The starting design is a 64-residue minibinder that lays two helices across a strand surface and the neighbouring loops of its target, a MoaD family protein from Methanofollis.

Target sequence: MRIKVKSFATFRNILENEREMEVAEGTTVAALLDLLIQERPALREAMFEAPGVLQDHVNILRNGRNIHFEDGLDTRITNNDVISLFPPVGGG

Starting design: NEIEKIEKFLRDIISVIQPYEEIGADVLERFKENPTEEEEEDLEIFLSAFVQALLYQYVKFLNQ

Backbone model:
């Protein structure tokens, strides 16, 4: 299935502003992030404070809806989804 | 105590506002007088992200 990934602010220093990707059906947000980290290893430390634990204030939207209001990192991605990545700032 | 919870909530709100002010400036810097469709989409997504980041903090505060 084909999706679009948009990166904002300092994440644009690691990823493209916008890129299209093809991923397997049933791919979760967690699995997508792993794919991106395989291509851009610096993204791991920029997004995660521990395995499976996003840094505070990292925000990920699926079609404009924050995954906190869905299934978090277990949120399933569907065809033509737009995934938006917002970086952390500060340690709150 | 309730005062400590309120103080933490206010700090958490400020911790959202500060970074989103910076992200917003970056989005608006690219948002010229004749924005592209992509730049308009980026602004809409940013506004949604900001509101939802604030809402998430408030929901956490209510559920603690």
């Amino acid at each position: 299935m084909r999706i679009k990934v948009k990166s904002f602010a300092t994440f644009r220093n690691i990823l493209e502003n916008e890129r299209e990707m093809e991923v397997a059906e049933g791919t979760t947000v967690a699995a997508l992030l792993d794919l991106l980290i395989q291509e851009r290893p610096a993204l791991r430390e920029a997004m995660f404070e521990a395995p499976g634990v996003l840094q505070d204030h990292v925000n990920i939207l699926r079609n404009g809806r924050n995954i906190h209001f869905e299934d978090g990192l277990d949120t399933r991605i569907t065809n033509n989804d737009v995934i938006s990545l917002f970086p952390p700032v500060g340690g709150g | 105590n309730e005062i400590e919870k309120i103080e933490k909530f206010l700090r958490d709100i400020i911790s959202v506002i500060q970074p989103y002010e910076e992200i917003g400036a970056d989005v608006l810097e690219r948002f010229k007088e004749n924005p592209t469709e992509e730049e308009e989409e980026d602004l809409e997504i940013f506004l949604s992200a900001f509101v939802q980041a604030l809402l998430y903090q408030y929901v956490k505060f209510l559920n603690q």

No experiment stands behind these structures or binding outcomes; all are computed predictions. The binder's Ile23, Val27, Ile45 and Ala49 cover a hydrophobic patch around target Phe8, Leu61 and Phe86. Its second helix runs from salt bridges with target Lys6 to the loop spanning Gly64 to Phe69. Every mutation is in the binder, and the starting design is the first lead.

Problem: What is the verdict on Arg30→Ile?

Solution: Predicted to be detrimental. Arg30 in the first helix sits near target Arg12, so removing its like charge looks attractive. Yet the candidate has no reliable docked structure, and the contacts do not explain why.

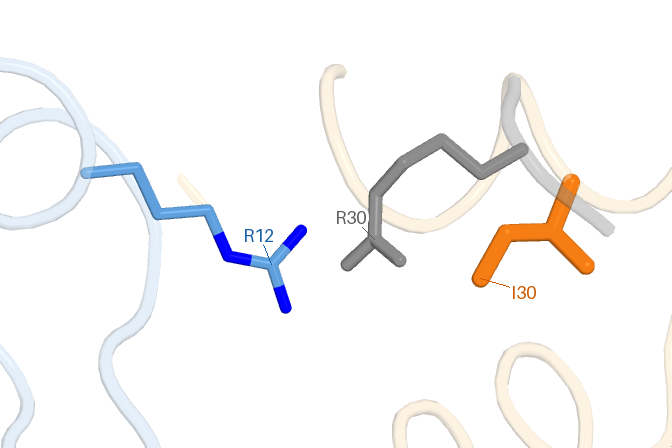
Arg30→Ile beside target Arg12, with the old side chain gray, the new one orange and target residues blue. The close-ups each come from a single predicted structure, whose polar contacts are dashed; only those that persist from model to model count as bonds in the text.

Problem: What is the net effect on binding of Tyr20→Met + Ser48→Ala?

Solution: A large predicted loss. Tyr20 hydrogen-bonds to target Asn59 and rests on Phe86, while Ser48 bonds to the target's Gly64 backbone. Both hydroxyls disappear, which may be why the candidate fails to dock convincingly.

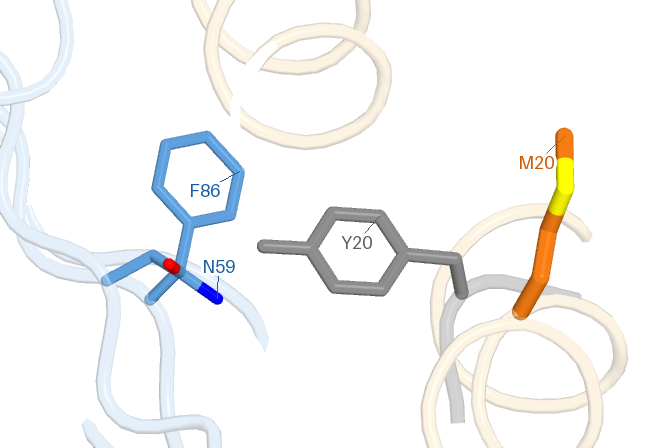
Tyr20→Met overlaid on the earlier pose, with target Asn59 and Phe86.

Problem: If built, would Asp42→Pro + Ile45→Trp beat the current lead?

Solution: Probably not; it is predicted to fall far short. Asp42 pairs with target Lys6, and Ile45 nestles among target Lys6, Phe8 and Phe86. Proline could distort the second helix and tryptophan could crowd the patch; either might explain the uncertain placement.

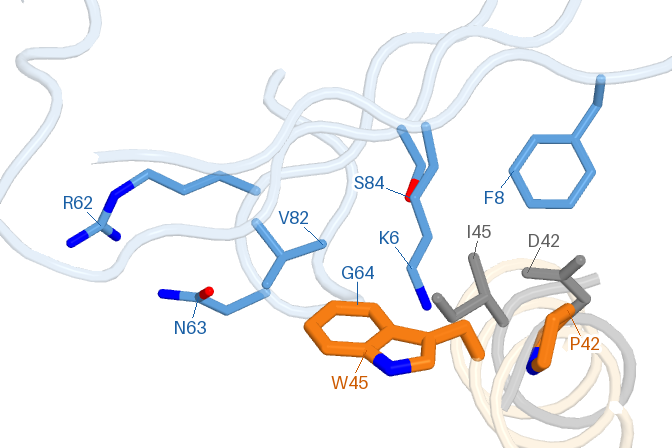
Asp42→Pro + Ile45→Trp near target Lys6, Phe8 and Ser84.

Problem: Does Ala49→Arg damage the interface?

Solution: Yes, predicted binding suffers severely. Ala49 fits against target Leu61 and Phe86, and no dependable complex emerges with arginine. A long, charged side chain probably cannot fit this close, nonpolar contact.

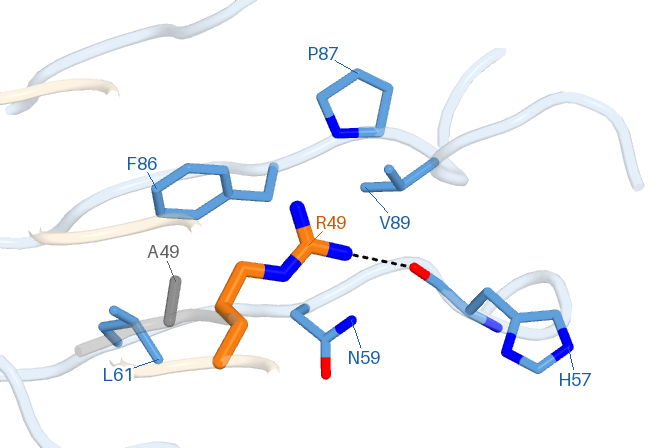
Ala49→Arg near target Asn59, Leu61 and Phe86.

Problem: Would Tyr20→His + Ala49→Thr hurt the binder's grip?

Solution: Yes, it is expected to weaken greatly, and the binder's position becomes uncertain. Histidine may not reach target Asn59 as tyrosine does, and branched threonine may crowd target Leu61 and Phe86. Their effects cannot be separated.

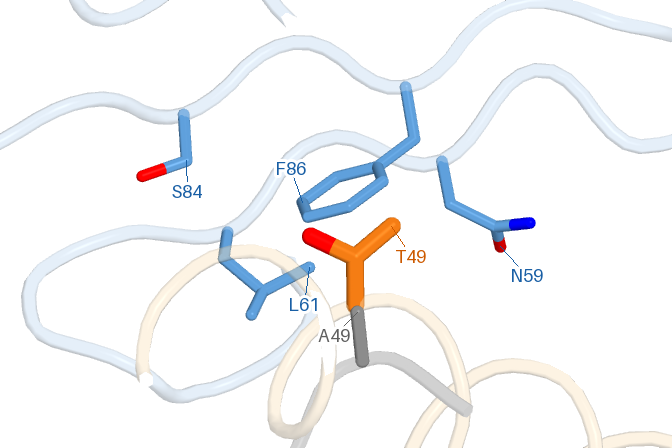
Ala49→Thr overlaid on the earlier pose, with target Leu61 and Phe86.

Problem: Is binding worse or better with Tyr56→Phe + Gln57→Phe?

Solution: Worse, as modelled. Tyr56 leans on target His68, while binder Gln57 only grazes target His57. The candidate has no trustworthy arrangement; losing polar groups at this end of the second helix is one possible cause.

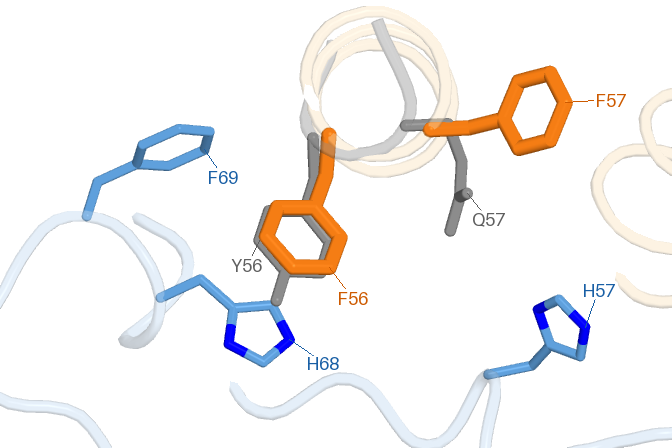
Tyr56→Phe + Gln57→Phe near target His57, His68 and Phe69.

Problem: What is the verdict on Glu38→Lys + Tyr56→Trp?

Solution: Predicted to be highly beneficial. Glu38 faces the like charge of target Glu18, whereas lysine forms a salt bridge with it. Tryptophan keeps the contact with target His68, adds a hydrogen bond to it and reaches Phe69. Binder Glu22 also meets target Gly90. Either mutation could drive the gain, and both enter the current lead.

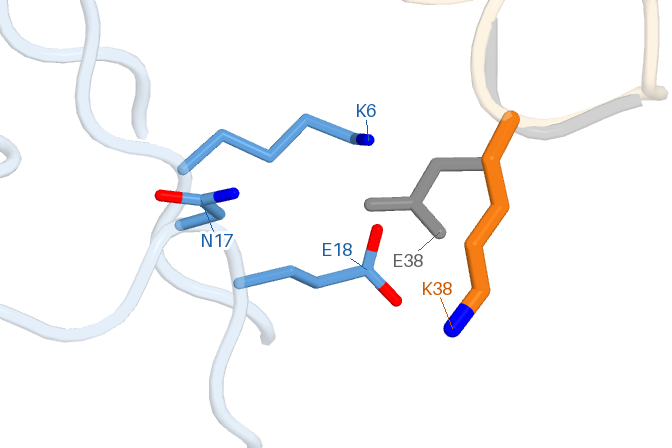
Glu38→Lys near target Lys6, Asn17 and Glu18.

Problem: What is the net effect of Pro19→Asp + Val27→Tyr?

Solution: A net loss in predicted binding. Aspartate retains proline's contact with target Val89 and adds hydrogen bonds to His57 and the Gly90 backbone. Tyrosine, like valine, touches target Phe8. However, binder Ile23 shifts from target Phe86 to Val89 as binder Phe46 meets Phe86. This repacking may outweigh the new bonds.

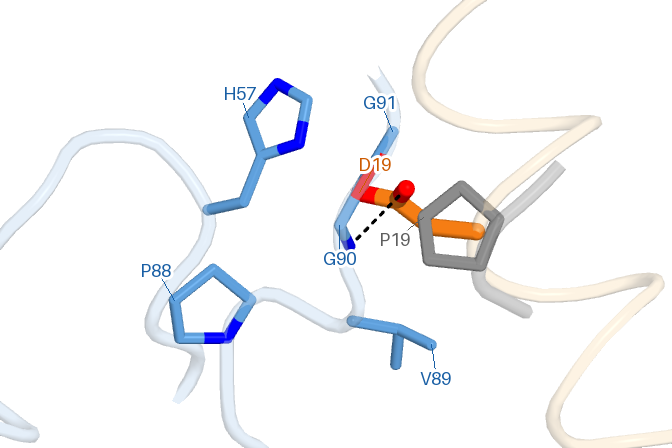
Pro19→Asp beside target His57, Val89 and Gly90.

Problem: If built, would Gln52→Arg outperform the current lead?

Solution: Probably not; computed binding is far weaker. Gln52 hydrogen-bonds to the backbone of target Gly64 and Asn66 and lies against Arg65, Asn66 and Phe69. Arginine yields no credible docking, perhaps because it cannot reproduce the amide's bonds and brings positive charge near target Arg65.

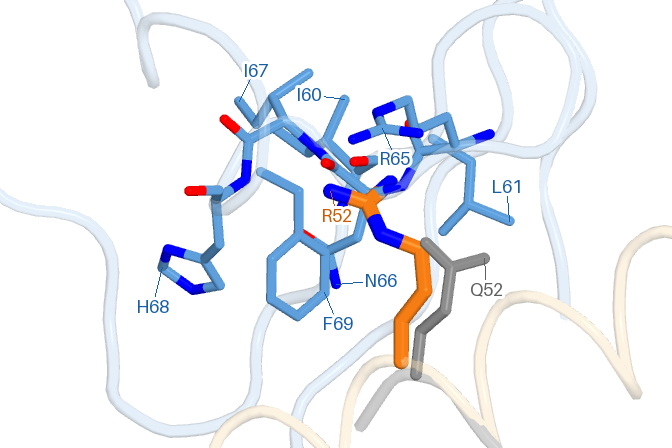
Gln52→Arg overlaid on the earlier pose, with target Arg65, Asn66 and Phe69.

Problem: Does Pro19→Asn harm the interface?

Solution: No, predicted binding benefits. Proline simply rests on target Val89; asparagine touches His57 and hydrogen-bonds to the backbone of Pro87 and Val89. Its neutral amide seems to suit the target's tail. Binder Glu22 and Ile23 also reach target Val89, and Arg30 meets target Arg12, although Tyr20 leaves target Phe86. Asn19 joins the current lead.

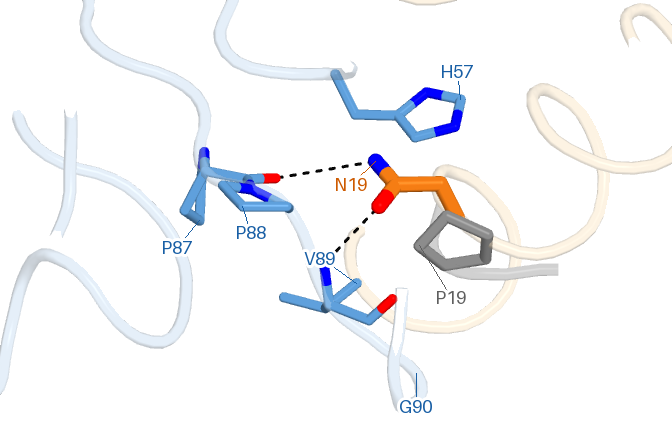
Pro19→Asn beside target His57, Pro87 and Val89.

Problem: Would Glu22→Val + Glu29→Lys hurt the binder's grip?

Solution: No, it is expected to improve. Valine gives up glutamate's hydrogen bond to the target's Gly90 backbone but stays against Val89, plausibly a better nonpolar match. Position 29 has no lasting target contact before or after, though its charge reversal could matter indirectly. Both mutations are carried forward.

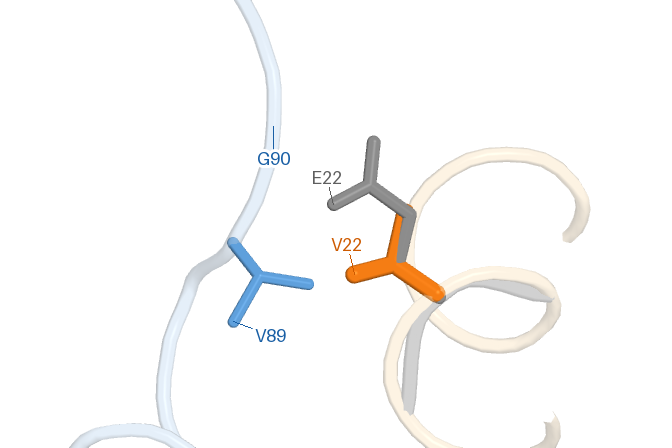
Glu22→Val beside target Val89 and Gly90.

Problem: Is binding worse or better with Asp42→Trp + Trp56→His?

Solution: Worse, by prediction. Asp42 now forms salt bridges with target Lys6 and Arg12; tryptophan touches these and their neighbours but cannot pair with their charges. Histidine still meets target His68 but loses the hydrogen bond and the Phe69 contact. Either sacrifice could be responsible.

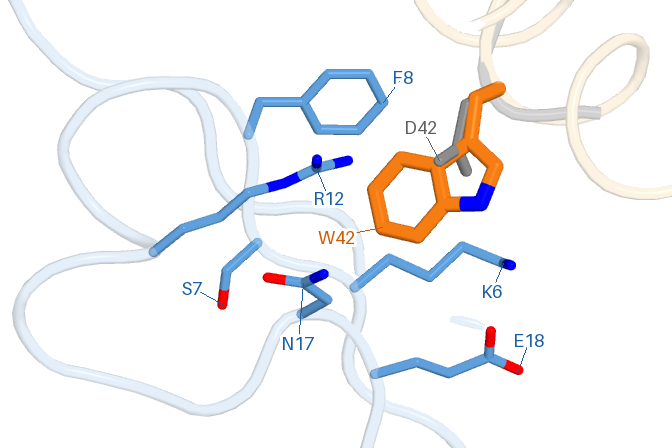
Asp42→Trp among target Lys6, Phe8, Arg12 and Asn17.

Problem: What is the verdict on Val27→Gly + Ile45→Tyr?

Solution: Predicted to be highly detrimental, with no well-defined complex. Glycine removes the side chain covering target Phe8 and may loosen the first helix. Tyrosine, like the earlier tryptophan, may be too bulky at position 45, though neither is tried alone.

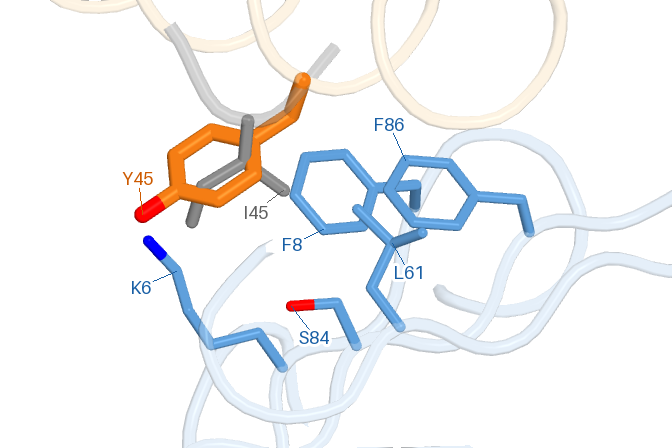
Ile45→Tyr among target Lys6, Phe8 and Phe86.

Problem: What is the net effect of Ser15→Asp + Ala53→Met?

Solution: A large computed loss. Aspartate forfeits serine's hydrogen bond to target His57. Methionine presses on target His57 and Asn59, where alanine only brushes Asn59. Binder Ala49 gains a backbone bond to Asn59, but Asn19 loses its hold on target His57 and Pro87, suggesting a disturbed polar network.

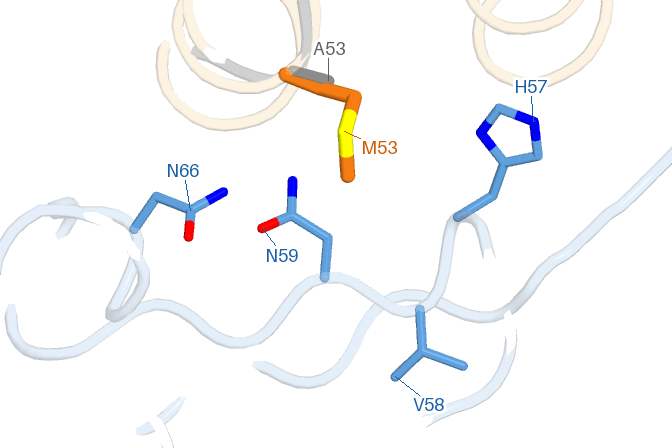
Ala53→Met beside target His57 and Asn59.

Problem: If built, would Asn19→Val + Ser48→Thr beat the current lead?

Solution: Probably not; they are predicted to be about even. Both positions trade hydrogen bonds for packing, valine against target His57 and Val89, threonine against target Gly64. Binder Tyr20 also regains target Phe86, which may help compensate. The current lead stays.

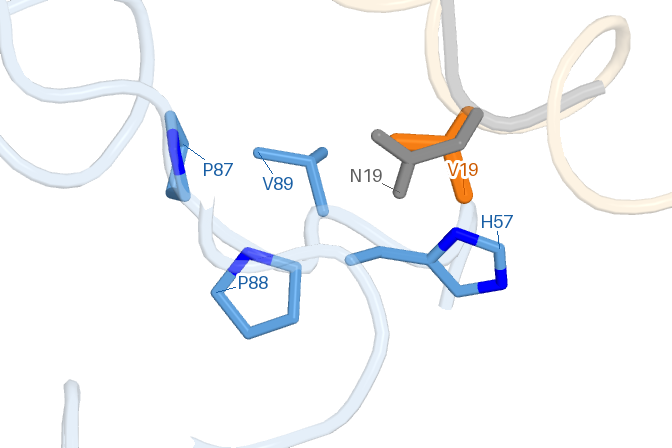
Asn19→Val beside target His57, Pro87 and Val89.

Problem: Does Phe46→Glu damage the interface?

Solution: Yes, modelled binding suffers badly. Phe46 only skims target Phe86, whereas glutamate lies against both Phe8 and Phe86. Binder Ile23 and Val27 lose these aromatic partners, and Asn19 loses its bond to target Pro87. The charge probably disrupts the hydrophobic patch, and phenylalanine may also brace the binder's helices.

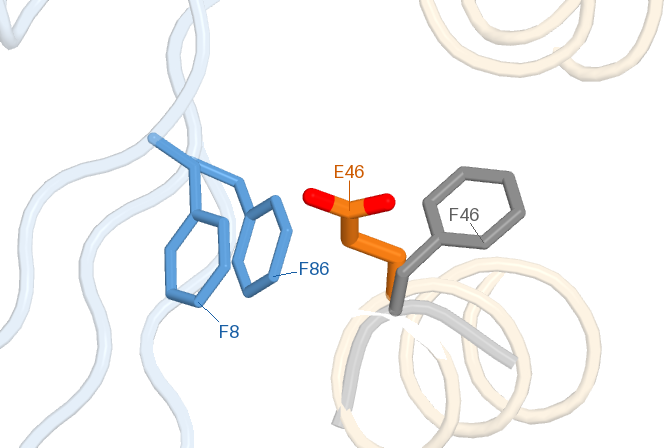
Phe46→Glu beside target Phe8 and Phe86.

The best design carries Pro19→Asn + Glu22→Val + Glu29→Lys + Glu38→Lys + Tyr56→Trp. Its interface is confidently modelled, and it is predicted to bind far better than the starting design.

Final design: NEIEKIEKFLRDIISVIQNYEVIGADVLKRFKENPTEKEEEDLEIFLSAFVQALLWQYVKFLNQ

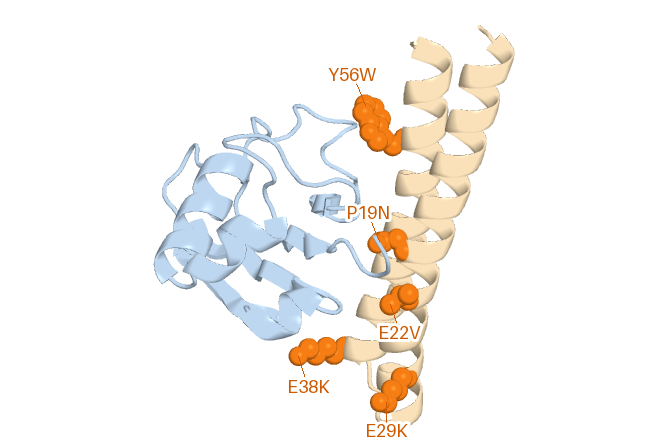
The final complex, with the target pale blue, the binder pale orange and mutated side chains as orange spheres.

The predictions favor a nonpolar centre over target Phe8, Leu61 and Phe86: medium aliphatic side chains at binder positions 23, 27 and 45, alanine at 49, and Phe46 alongside. Charge at 46 or 49 is disfavored, and large aromatics at 45 are suspect.

Around that centre, they favor acidic residues at binder positions 41 and 42 for target Lys6, with 42 also serving Arg12. Lys38 suits target Glu18, though their salt bridge does not persist in the final model, and Arg30 is preferred to isoleucine despite its like-charged neighbour.

The target's loops call for the binder's Gln52 amide and Ser48 hydroxyl near Gly64, Leu55 against Phe69, and Trp56 against His68 and Phe69. Near the target's tail, the favored set is binder Ser15 bonding to His57, Tyr20 to Asn59, Asn19 to the tail's backbone, and Val22 resting on Val89. Many of these preferences rest on paired mutations and remain tentative. Avoid adding contacts at the cost of existing salt bridges, the bonds around target His57 or the central packing.